The target is a 4Fe-4S ferredoxin-type domain-containing protein from Alphaproteobacteria.

Target sequence (residues unprefixed): MTLERISAEAAASALIVMGALHPADAAGTVVLLGTGPGFWPVFSAAQEYGDGQRDPVDRWSKRVIGAIAANLGAETAFPSDGPPYPPFIAWALASGRFHTSPVGMMVHDQVGLMISLRGALLLPDRIDLPVADAPSPCDSCDAPCTRACPVGALAAGRAYDVDACRGYLDTAAGSACMEAGCAARLACPLSAGAARDPAQSALHMRAFLRR

Starting antibody Fv (heavy chain H:, light chain L:, each numbered sequentially): VH: DVQLQESGPSLVKPSQTLSLTCSVTGDSITSSKWSWIRKFPGNRLEYMGYVNPSGHPAYNPSLKSRISITRDTSKNQYYLDLNSVTTEDTATYYCANLERDYWGQGTLVTVSA VL: DIVLTQSPATLSVTPGNSVSLSCRASQSNWQSLHWYQQKSHESPRLLIKATSELVSGIPSRFSGSGSGTDFTLSINSVETEDFGMYFCQQKRWFLLTFGGGTKLEIK

In silico complex, binder last:
Amino acid sequence: MTLERISAEAAASALIVMGALHPADAAGTVVLLGTGPGFWPVFSAAQEYGDGQRDPVDRWSKRVIGAIAANLGAETAFPSDGPPYPPFIAWALASGRFHTSPVGMMVHDQVGLMISLRGALLLPDRIDLPVADAPSPCDSCDAPCTRACPVGALAAGRAYDVDACRGYLDTAAGSACMEAGCAARLACPLSAGAARDPAQSALHMRAFLRR
Amino acid sequence: DVQLQESGPSLVKPSQTLSLTCSVTGDSITSSKWSWIRKFPGNRLEYMGYVNPSGHPAYNPSLKSRISITRDTSKNQYYLDLNSVTTEDTATYYCANLERDYWGQGTLVTVSA
Amino acid sequence: DIVLTQSPATLSVTPGNSVSLSCRASQSNWQSLHWYQQKSHESPRLLIKATSELVSGIPSRFSGSGSGTDFTLSINSVETEDFGMYFCQQKRWFLLTFGGGTKLEIK
């Protein structure tokens, strides 16, 4: 079992390996899967997209990642499994591929702030993992994410003002965020690596506002 | 309705291999995980392991050196082999689907000289 | 490894009285805790899933609660058909662990 094989299995379903780690409290390997380039055409053609049922991306993720796990002899964990919830943030940071950004959200070395973690594979054995000890990409960045939010709900050194953001999204002025996604996430130079379809961003924004 | 039924010997000698069959009707063994659990005298339960939809097994680490769980999809059966048994392996053995809470009746296997 | 410690090992009760059964995990775990019942000469059956969700067909006198490392199964007004063994169960990755069990018996 190699990370390259797992990455190939994930890529067949338009998922990418977002990170991997050997957790301190278990003998195996956690492999984090998320959406990457090419996700939207695959998802928008899936049964979960068109069936009118709740939480279509979560349901798609459980089916697809469940199948990958079965083929690999792995167990699964999903961000929606809870309460109590799997420690996805702790796993992400421990992988060395995620860091805390100037606006408090995690930043990823490939997809920037356009993070959509869909699930984890839990492998029984420690597989070989690449060294992931690069410093935060934000250490050398001028932090455009801190200036991009039209209402300042995301800014440097402040807690995310969720209520200000939701209030803005309910107005006609907020339609740009609703259609294209969070302006702070889009401002990150690394977010281009996600090649995020605006339709995917709109779906996530609608799910956020409804919650 | 899904039914599970254990079959195999009720008496096994020490050092031999304990071999059991679970016959499943009403569902395909490729549809989910299928498990073996045993209950010792004194009413303690031990999870032994499973076989997954693709035929990959997973085992309790305490049994890992002695256990094999396999399947035959054409017969819709899965199997337990426990090698090198001792009298401490005397137990009632259950096959089960824990995801749907289906259990066999259990079969008592006594390990005795 | 998660160890599930159940107490008491045996609980004697007069039918009609209420009881609580304890399950303690050796460490906190994000995976769900379940409760099973096993009556004499029967296979185990699931009573409570995910700490507190009553399984369809299980009487409402059963309830579950708890969080972190401490979990409780409660039976309000025990009936004669409730006597038997009770097990908590938790999964961590590939390993499913049962508690040592509590025997509920007539006083």
């Amino acid at each position: 079992m190699t990370l390259e094989r797992i990455s190939a299995e994930a890529a067949a379903s338009a998922l990418i390996v977002m990170g991997a780690l050997h957790p301190a409290d278990a003998a195996g390997t956690v492999v984090l899967l998320g959406t990457g380039p090419g996700f939207w055409p695959v998802f928008s053609a899936a049964q979960e997209y068109g069936d009118g049922q709740r939480d279509p991306v979560d349901r798609w993720s459980k089916r697809v990642i469940g199948a990958i796990a079965a083929n690999l002899g792995a167990e699964t964990a999903f961000p929606s499994d809870g309460p109590p919830y799997p420690p996805f943030i702790a796993w992400a940071l421990a992988s060395g591929r995620f860091h805390t950004s100037p606006v408090g959200m995690m930043v990823h070395d490939q997809v920037g702030l356009m993070i959509s973690l869909r699930g984890a594979l839990l492998l029984p054995d420690r597989i070989d993992l690449p060294v992931a000890d690069a410093p935060s990409p934000c250490d050398s960045c001028d932090a455009p994410c801190t200036r991009a939010c039209p209402v300042g709900a995301l800014a440097a050194g402040r807690a995310y003002d969720v209520d200000a953001c939701r209030g803005y999204l309910d107005t006609a002025a907020g339609s740009a965020c609703m259609e294209a996604g969070c302006a702070a996430r889009l401002a990150c130079p690394l977010s281009a690596g996600a090649a995020r379809d605006p339709a995917q961003s709109a779906l996530h924004m609608r799910a956020f506002l409804r919650r | 309705d899904v039914q599970l039924q254990e079959s195999g010997p009720s008496l096994v000698k020490p050092s031999q291999t304990l071999s059991l069959t679970c016959s499943v009707t009403g569902d395909s063994i490729t549809s989910s995980k299928w498990s073996w659990i045993r209950k010792f005298p004194g009413n303690r339960l031990e999870y032994m392991g499973y076989v997954n939809p693709s035929g990959h097994p997973a085992y309790n680490p305490s049994l890992k050196s002695r256990i094999s769980i396999t399947r035959d999809t054409s017969k819709n059966q899965y199997y337990l082999d426990l090698n090198s048994v001792t009298t401490e392996d005397t137990a009632t053995y259950y096959c089960a689907n824990l995801e749907r809470d289906y259990w066999g009746q259990g079969t008592l296997v006594t390990v005795s000289a | 490894d998660i160890v599930l410690t159940q107490s008491p090992a045996t609980l004697s009760v007069t039918p009609g009285n209420s009881v609580s059964l304890s399950c303690r995990a050796s460490q906190s775990n994000w995976q769900s805790l379940h409760w099973y019942q096993q009556k004499s000469h029967e296979s185990p059956r699931l009573l409570i899933k995910a700490t507190s969700e009553l399984v369809s067909g299980i009487p409402s006198r059963f309830s579950g609660s708890g969080s972190g490392t401490d979990f409780t199964l409660s039976i309000n007004s025990v009936e004669t058909e409730d006597f038997g063994m009770y097990f908590c169960q938790q999964k961590r990755w590939f390993l499913l662990t049962f508690g040592g069990g509590t025997k509920l018996e007539i006083k």

Structures and outcomes alike are computed, so each comparison rests on a score for a predicted interface, not on an experiment.

## Variant 1

H:Pro53→Gln, in CDR-H2, is superior to the starting design by the score. The proline has no consistent contact with the target, whereas the longer, flexible glutamine just reaches Ala70 in a target helix. So light a touch may not explain the whole gain, and removing proline could also relax the loop. This variant becomes the incumbent.

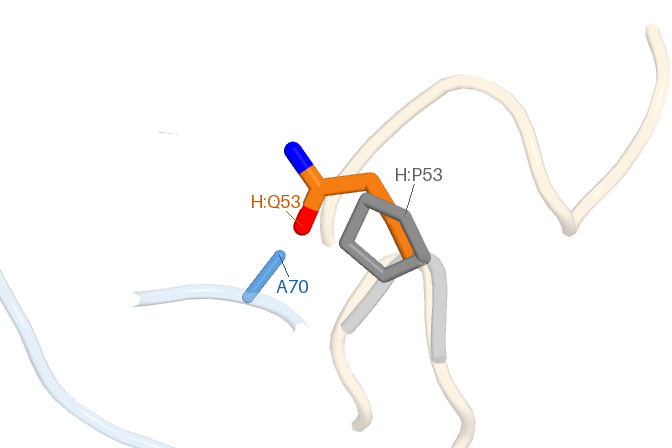
H:Pro53→Gln beside Ala70, with the old side chain gray, the new one orange and the target blue. The close-ups each come from a single predicted structure, whose polar contacts are dashed; only those that persist from model to model count as bonds in the text.

## Variant 2

H:Tyr50→Arg/L:Arg92→Tyr/L:Leu96→Val also proves superior. In CDR-H2, arginine turns a hydrogen bond to Glu75 into a salt bridge, plausibly a better match for this acidic strand residue. In CDR-L3, tyrosine gives up a salt bridge and a backbone hydrogen bond to Asp25 but forms its own hydrogen bond to that residue. Neither side chain at L:96 engages the target, and L:Trp93 loses its packing on Leu123. The substitutions cannot be credited separately, and all three are carried forward.

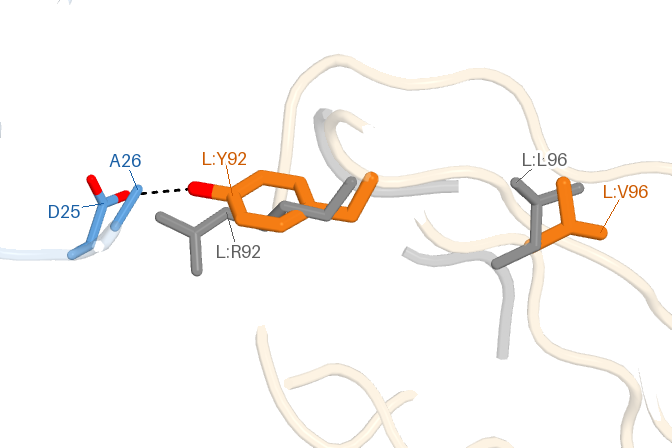
L:Arg92→Tyr and L:Leu96→Val, shown with Asp25 and Ala26.

## Variant 3

The score rates H:Ser54→Gly/L:Asn29→Ser/L:Gln31→Phe superior to the incumbent. Glycine forfeits hydrogen bonds to Asn71 and the Ala70 backbone, merely grazing Ala70. In CDR-L1, L:Ser29 adds a faint contact with Asp25 to the one asparagine makes with Pro84, and L:Phe31 newly brushes Pro84. These contacts do not account for the improvement. The variant is the new incumbent.

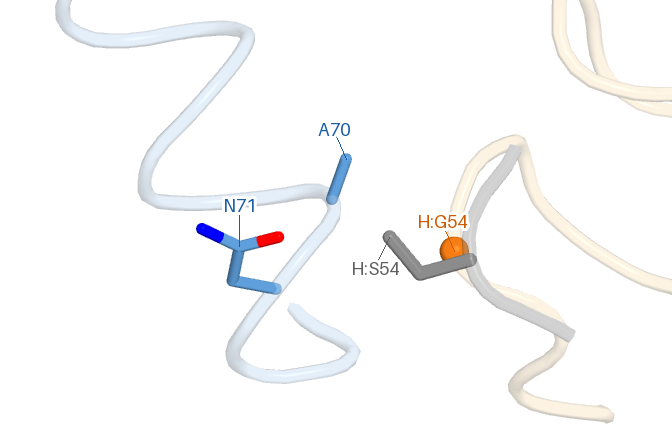
H:Ser54→Gly beside Ala70 and Asn71.

## Variant 4

H:Gly54→Arg/L:Ser29→Arg/L:Phe31→Ile is about level with the incumbent. Both arginines replace glancing contacts with fuller ones: H:Arg54 packs on Ala70 and hydrogen-bonds to Asn71, and L:Arg29 forms a salt bridge with Asp25. Isoleucine skims Pro84 as phenylalanine does, while H:His56 loses contact with Leu72. The cost of ordering and desolvating long, charged side chains may cancel the new interactions. The incumbent stays.

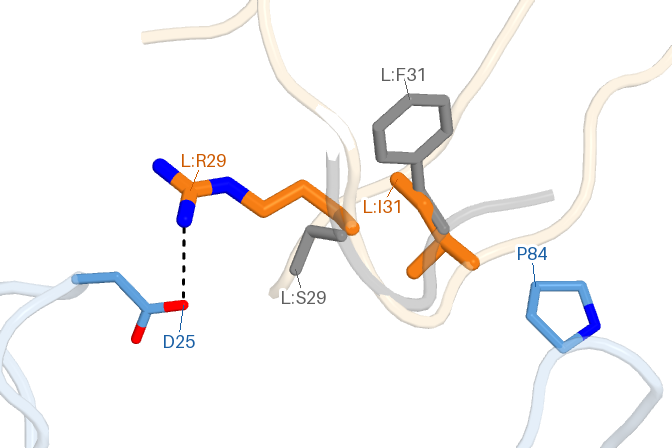
L:Ser29→Arg and L:Phe31→Ile near Asp25 and Pro84.

## Variant 5

L:Lys91→Leu/L:Trp93→Arg/L:Phe94→Pro is far inferior by the score, and the model cannot place it reliably on the target. In the incumbent, L:Lys91 pairs with Glu75. L:Trp93 covers Pro23, Ala26, Gly28, Thr29, Val30 and Leu122, while L:Phe94 lies against Ala74, Glu75, Leu122, Leu123 and Pro124. Removing the charge and both aromatic rings probably strips CDR-L3 of its hold on this largely nonpolar surface. None of the substitutions is kept.

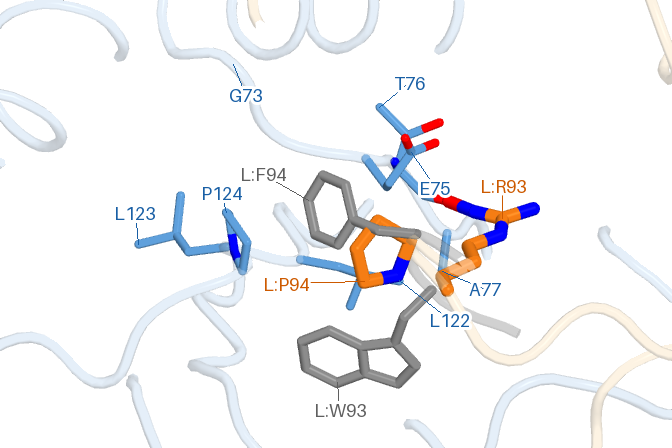
L:Trp93→Arg and L:Phe94→Pro, with Glu75 and Leu122 to Pro124.

## Variant 6

With L:Phe31→Ser/L:Tyr92→Met/L:Phe94→Asn, the design is markedly inferior. Serine still skims Pro84, but methionine loses tyrosine's hydrogen bond and packing with Asp25. Asparagine retains only Glu75 among phenylalanine's partners, as might be expected of a small polar group facing leucines and proline. L:Trp93 regains Leu123, evidently too little compensation, and the incumbent stands.

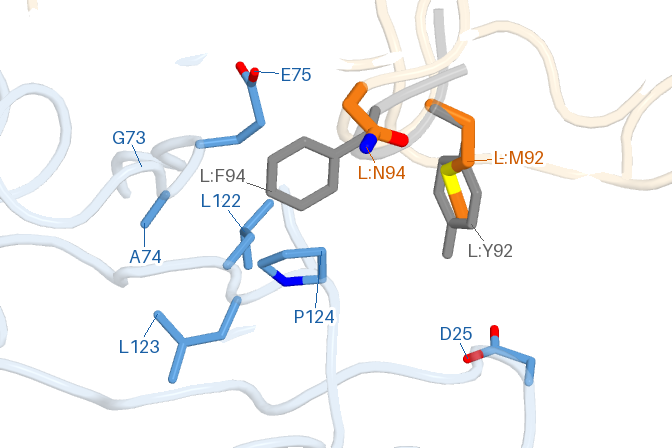
L:Phe94→Asn and L:Tyr92→Met, with Asp25, Glu75 and Leu122 to Pro124.

## Variant 7

H:His56→Ile/L:Trp30→Val/L:Lys91→Arg scores as far inferior. L:Trp30, in CDR-L1, spans Ala77, Pro86, Pro87, Trp91 and Leu122, whereas the much smaller valine only grazes Pro84. L:Phe31 takes up Pro86 and Trp91, a partial replacement. Isoleucine keeps Gly73 but loses histidine's packing on Leu72 and its hydrogen bond to the Asn71 backbone. L:Arg91 fails to keep the salt bridge to Glu75, suggesting that geometry matters as well as charge. The variant is discarded.

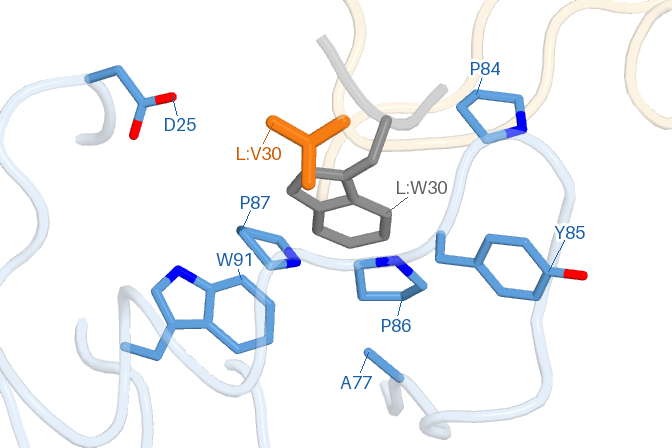
L:Trp30→Val, with Ala77, Pro84 to Pro87 and Trp91.

## Variant 8

H:Gln53→Asn/L:Trp30→Lys/L:Phe94→Arg is likewise far inferior, yielding no trustworthy model of the complex. The incumbent's H:Gln53 by now packs on Ala70, which the shorter asparagine might not reach. The likelier difficulty is that charged side chains replace the rings lying on the Pro86 and Leu122 patches, where burying a charge would be costly. The incumbent is retained.

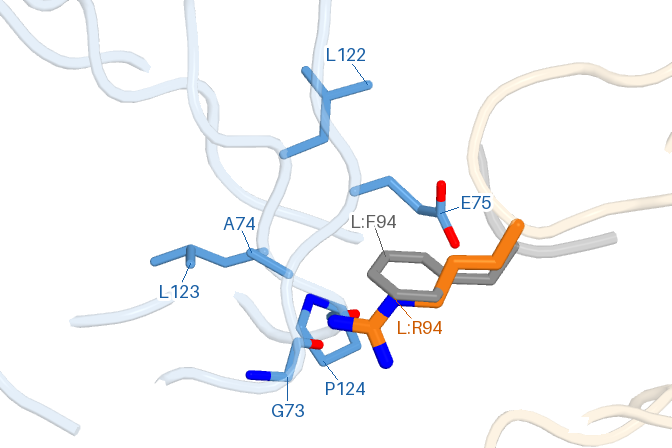
L:Phe94→Arg, laid onto the incumbent's pose, with Glu75 and Leu122 to Pro124.

## Variant 9

L:Tyr92→Arg, a return to the starting residue, is inferior by a wide margin. Arginine restores the salt bridge and backbone hydrogen bond to Asp25, in place of tyrosine's hydrogen bond and packing. Because the substitution stands alone, it shows that the score prefers tyrosine in this background, despite arginine's complementary charge. A rigid ring may fit against the target loop better, although the contacts do not explain so large a difference. Tyrosine stays.

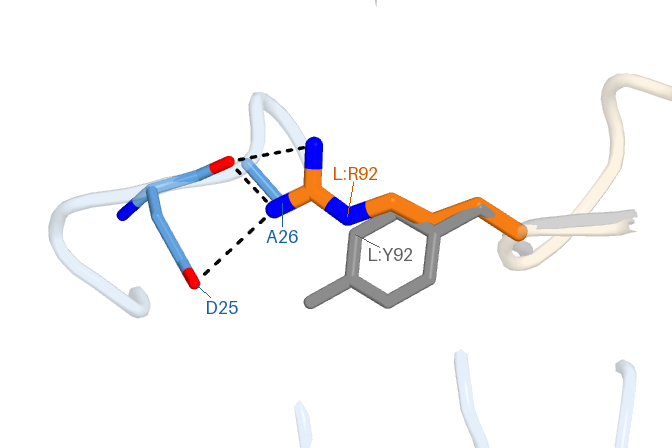
L:Tyr92→Arg beside Asp25 and Ala26.

## Variant 10

The score judges H:Gly54→Ala/L:Tyr92→Leu/L:Phe94→Trp far inferior. Alanine adds only a faint touch on Asn71, and leucine abandons Asp25. The larger ring at L:94 leaves Ala74 and spreads onto Ala26, Ala27 and Gly28. Its neighbor L:Trp93 loses Gly28 and Thr29 while gaining Trp91, and H:His56 loses Leu72. The two tryptophans may compete for space, but the missing tyrosine could itself explain the decline. Nothing is carried forward.

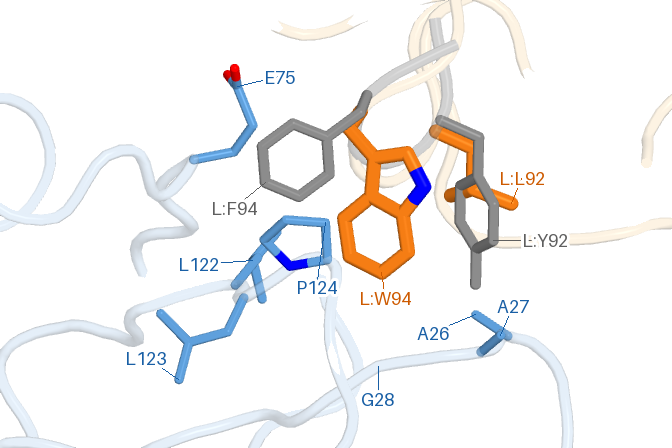
L:Phe94→Trp and L:Tyr92→Leu, with Ala26 to Gly28, Glu75 and Leu122 to Pro124.

## Variant 11

H:Arg50→Lys/L:Trp30→Leu/L:Trp93→Leu is greatly inferior by the score. Lysine preserves the salt bridge to Glu75, but the tryptophans' broad footprints shrink to Pro84 for L:Leu30 and Leu122 for L:Leu93. The antibody shifts on the target: L:Phe31 moves onto Pro86, Pro87 and Trp91, while L:Phe94 loses Ala74, Leu122 and Leu123. Hydrophobicity seems insufficient without the wide, flat indole rings. The incumbent holds.

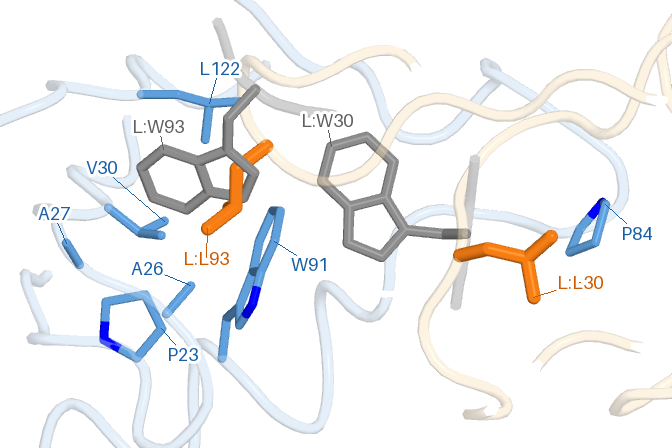
L:Trp93→Leu and L:Trp30→Leu, with Pro23, Val30, Pro84, Trp91 and Leu122.

## Variant 12

H:Lys33→Asn/H:His56→Thr/L:Ser29→His also comes out far inferior. In CDR-H1, the short, neutral asparagine reduces a salt bridge with Glu75 to a glancing contact. Threonine, like isoleucine earlier, keeps Gly73 but loses Leu72 and the hydrogen bond to Asn71. L:His29 brushes only Pro84, and L:Trp93 slips off Gly28 and Thr29. The lost heavy-chain polar interactions are plausible causes, and the variant is set aside.

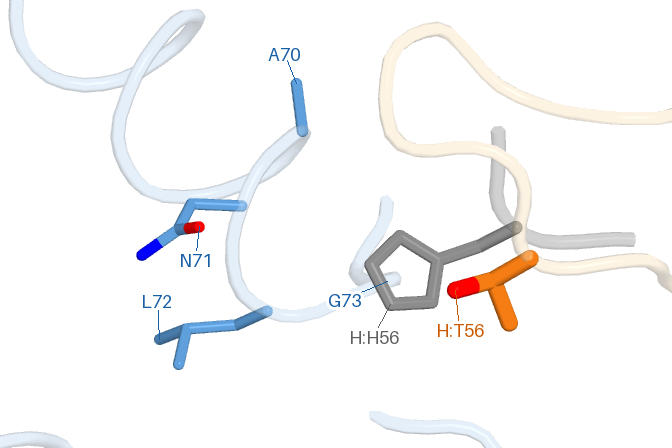
H:His56→Thr beside Ala70 to Gly73.

## Variant 13

By the score, H:Asn52→Ser/L:Phe31→Tyr/L:Phe94→Leu is much inferior to the incumbent. Serine, perhaps too short, loses the CDR-H2 hydrogen bond to the Ala70 backbone. Tyrosine adds only a light touch on Leu122. Leucine keeps Glu75 and Pro124 but misses Ala74, Leu122 and Leu123, suggesting that it underfills the phenylalanine site. L:Trp93 also loses Gly28. The incumbent is unchanged.

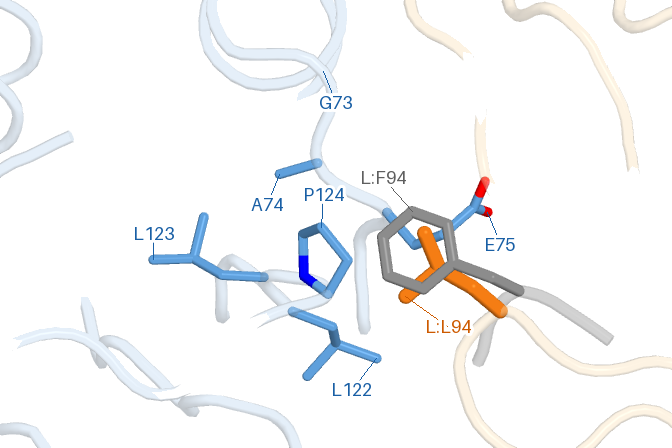
L:Phe94→Leu, with Ala74, Glu75 and Leu122 to Pro124.

## Variant 14

L:Ser29→Trp/L:Tyr92→Ser/L:Phe94→Leu is again far inferior. Tryptophan turns a glancing contact with Asp25 into packing, but L:Ser92 loses that residue, presumably because its hydroxyl lacks tyrosine's reach. L:Leu94 once more holds only Glu75 and Pro124. Added bulk in CDR-L1 apparently cannot offset these CDR-L3 losses, and the substitutions are dropped.

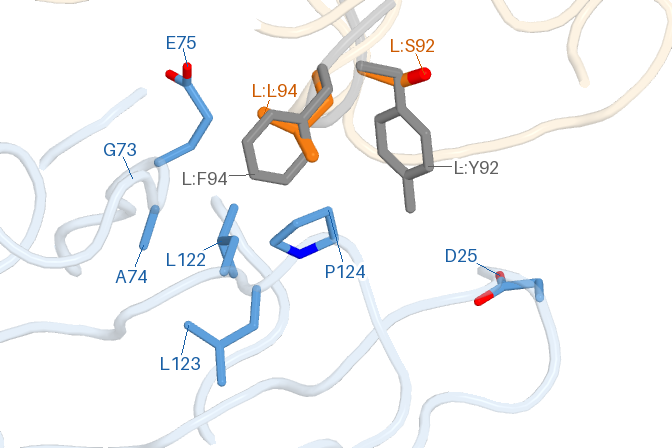
L:Phe94→Leu and L:Tyr92→Ser, with Asp25, Glu75 and Leu122 to Pro124.

## Variant 15

For H:Asn52→Thr/L:Tyr92→Arg/L:Trp93→Ile, the score is far inferior. Threonine keeps the Ala70 hydrogen bond and adds packing on Gly73. L:Arg92 pairs with Asp25 as in variant 9, and isoleucine retains only Pro23 and Leu122 of tryptophan's partners. Elsewhere, H:Arg50 hydrogen-bonds to the Gly73 backbone and H:Ala58 meets Pro124, but H:Glu99 approaches the like-charged Glu75. L:Trp30 loses Ala77 and Leu122, and L:Phe94 loses Ala74. The arginine is harmful even alone, and reduced packing probably compounds the damage. The incumbent remains.

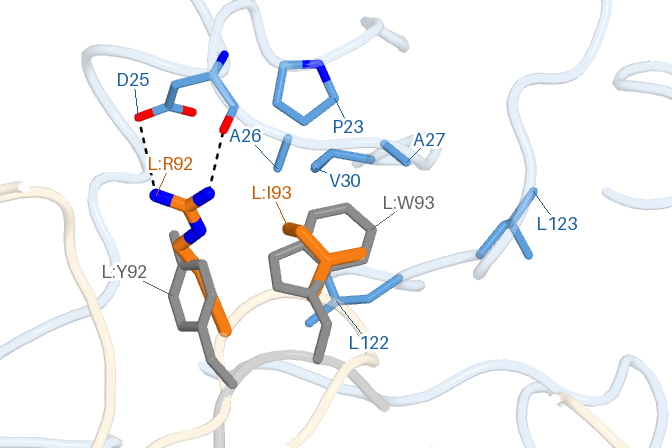
L:Trp93→Ile and L:Tyr92→Arg, with Pro23, Asp25, Val30 and Leu122.

## What the predictions favor

The best design is variant 3, far superior to the start by the score and with a confidently predicted interface. It carries H:Tyr50→Arg/H:Pro53→Gln/H:Ser54→Gly and L:Asn29→Ser/L:Gln31→Phe/L:Arg92→Tyr/L:Leu96→Val.

Final sequence: VH: DVQLQESGPSLVKPSQTLSLTCSVTGDSITSSKWSWIRKFPGNRLEYMGRVNQGGHPAYNPSLKSRISITRDTSKNQYYLDLNSVTTEDTATYYCANLERDYWGQGTLVTVSA VL: DIVLTQSPATLSVTPGNSVSLSCRASQSSWFSLHWYQQKSHESPRLLIKATSELVSGIPSRFSGSGSGTDFTLSINSVETEDFGMYFCQQKYWFLVTFGGGTKLEIK

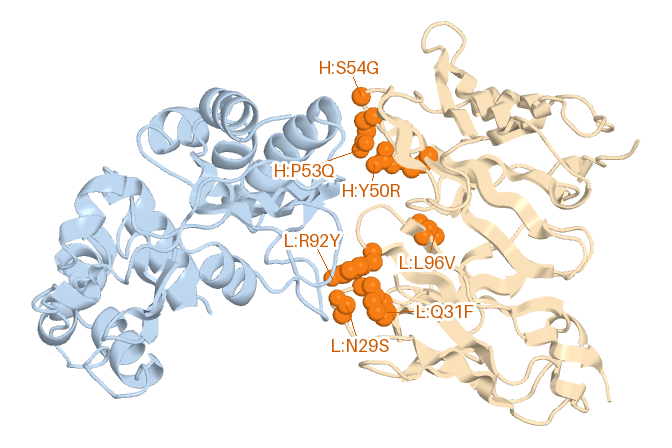
The final complex, with the target pale blue, the antibody pale orange and side chains that differ from the start as orange spheres.

The predictions favor three aromatic light-chain anchors around the target's Leu122: L:Trp30 toward Pro86, Pro87 and Trp91, L:Trp93 on the loop and strand from Pro23 to Val30, and L:Phe94 toward Ala74, Leu123 and Pro124. Glu75 is met by positive charges from H:Lys33, H:Arg50 and L:Lys91. At Asp25, L:Tyr92 is preferred to arginine, the most cleanly isolated preference in the light chain. Along Ala70 to Gly73, H:Asn52 and H:His56 supply hydrogen bonds to the target backbone, and glutamine outperforms proline at H:53.

H:54, L:29 and L:31 appear more tolerant, though extra polar contacts from these positions bring no net gain. The changes to avoid, judging mostly from combined substitutions, are shrinking or charging the aromatic anchors, enlarging L:Phe94, replacing L:Tyr92, and giving up the salt bridges to Glu75 or the backbone hydrogen bonds from CDR-H2.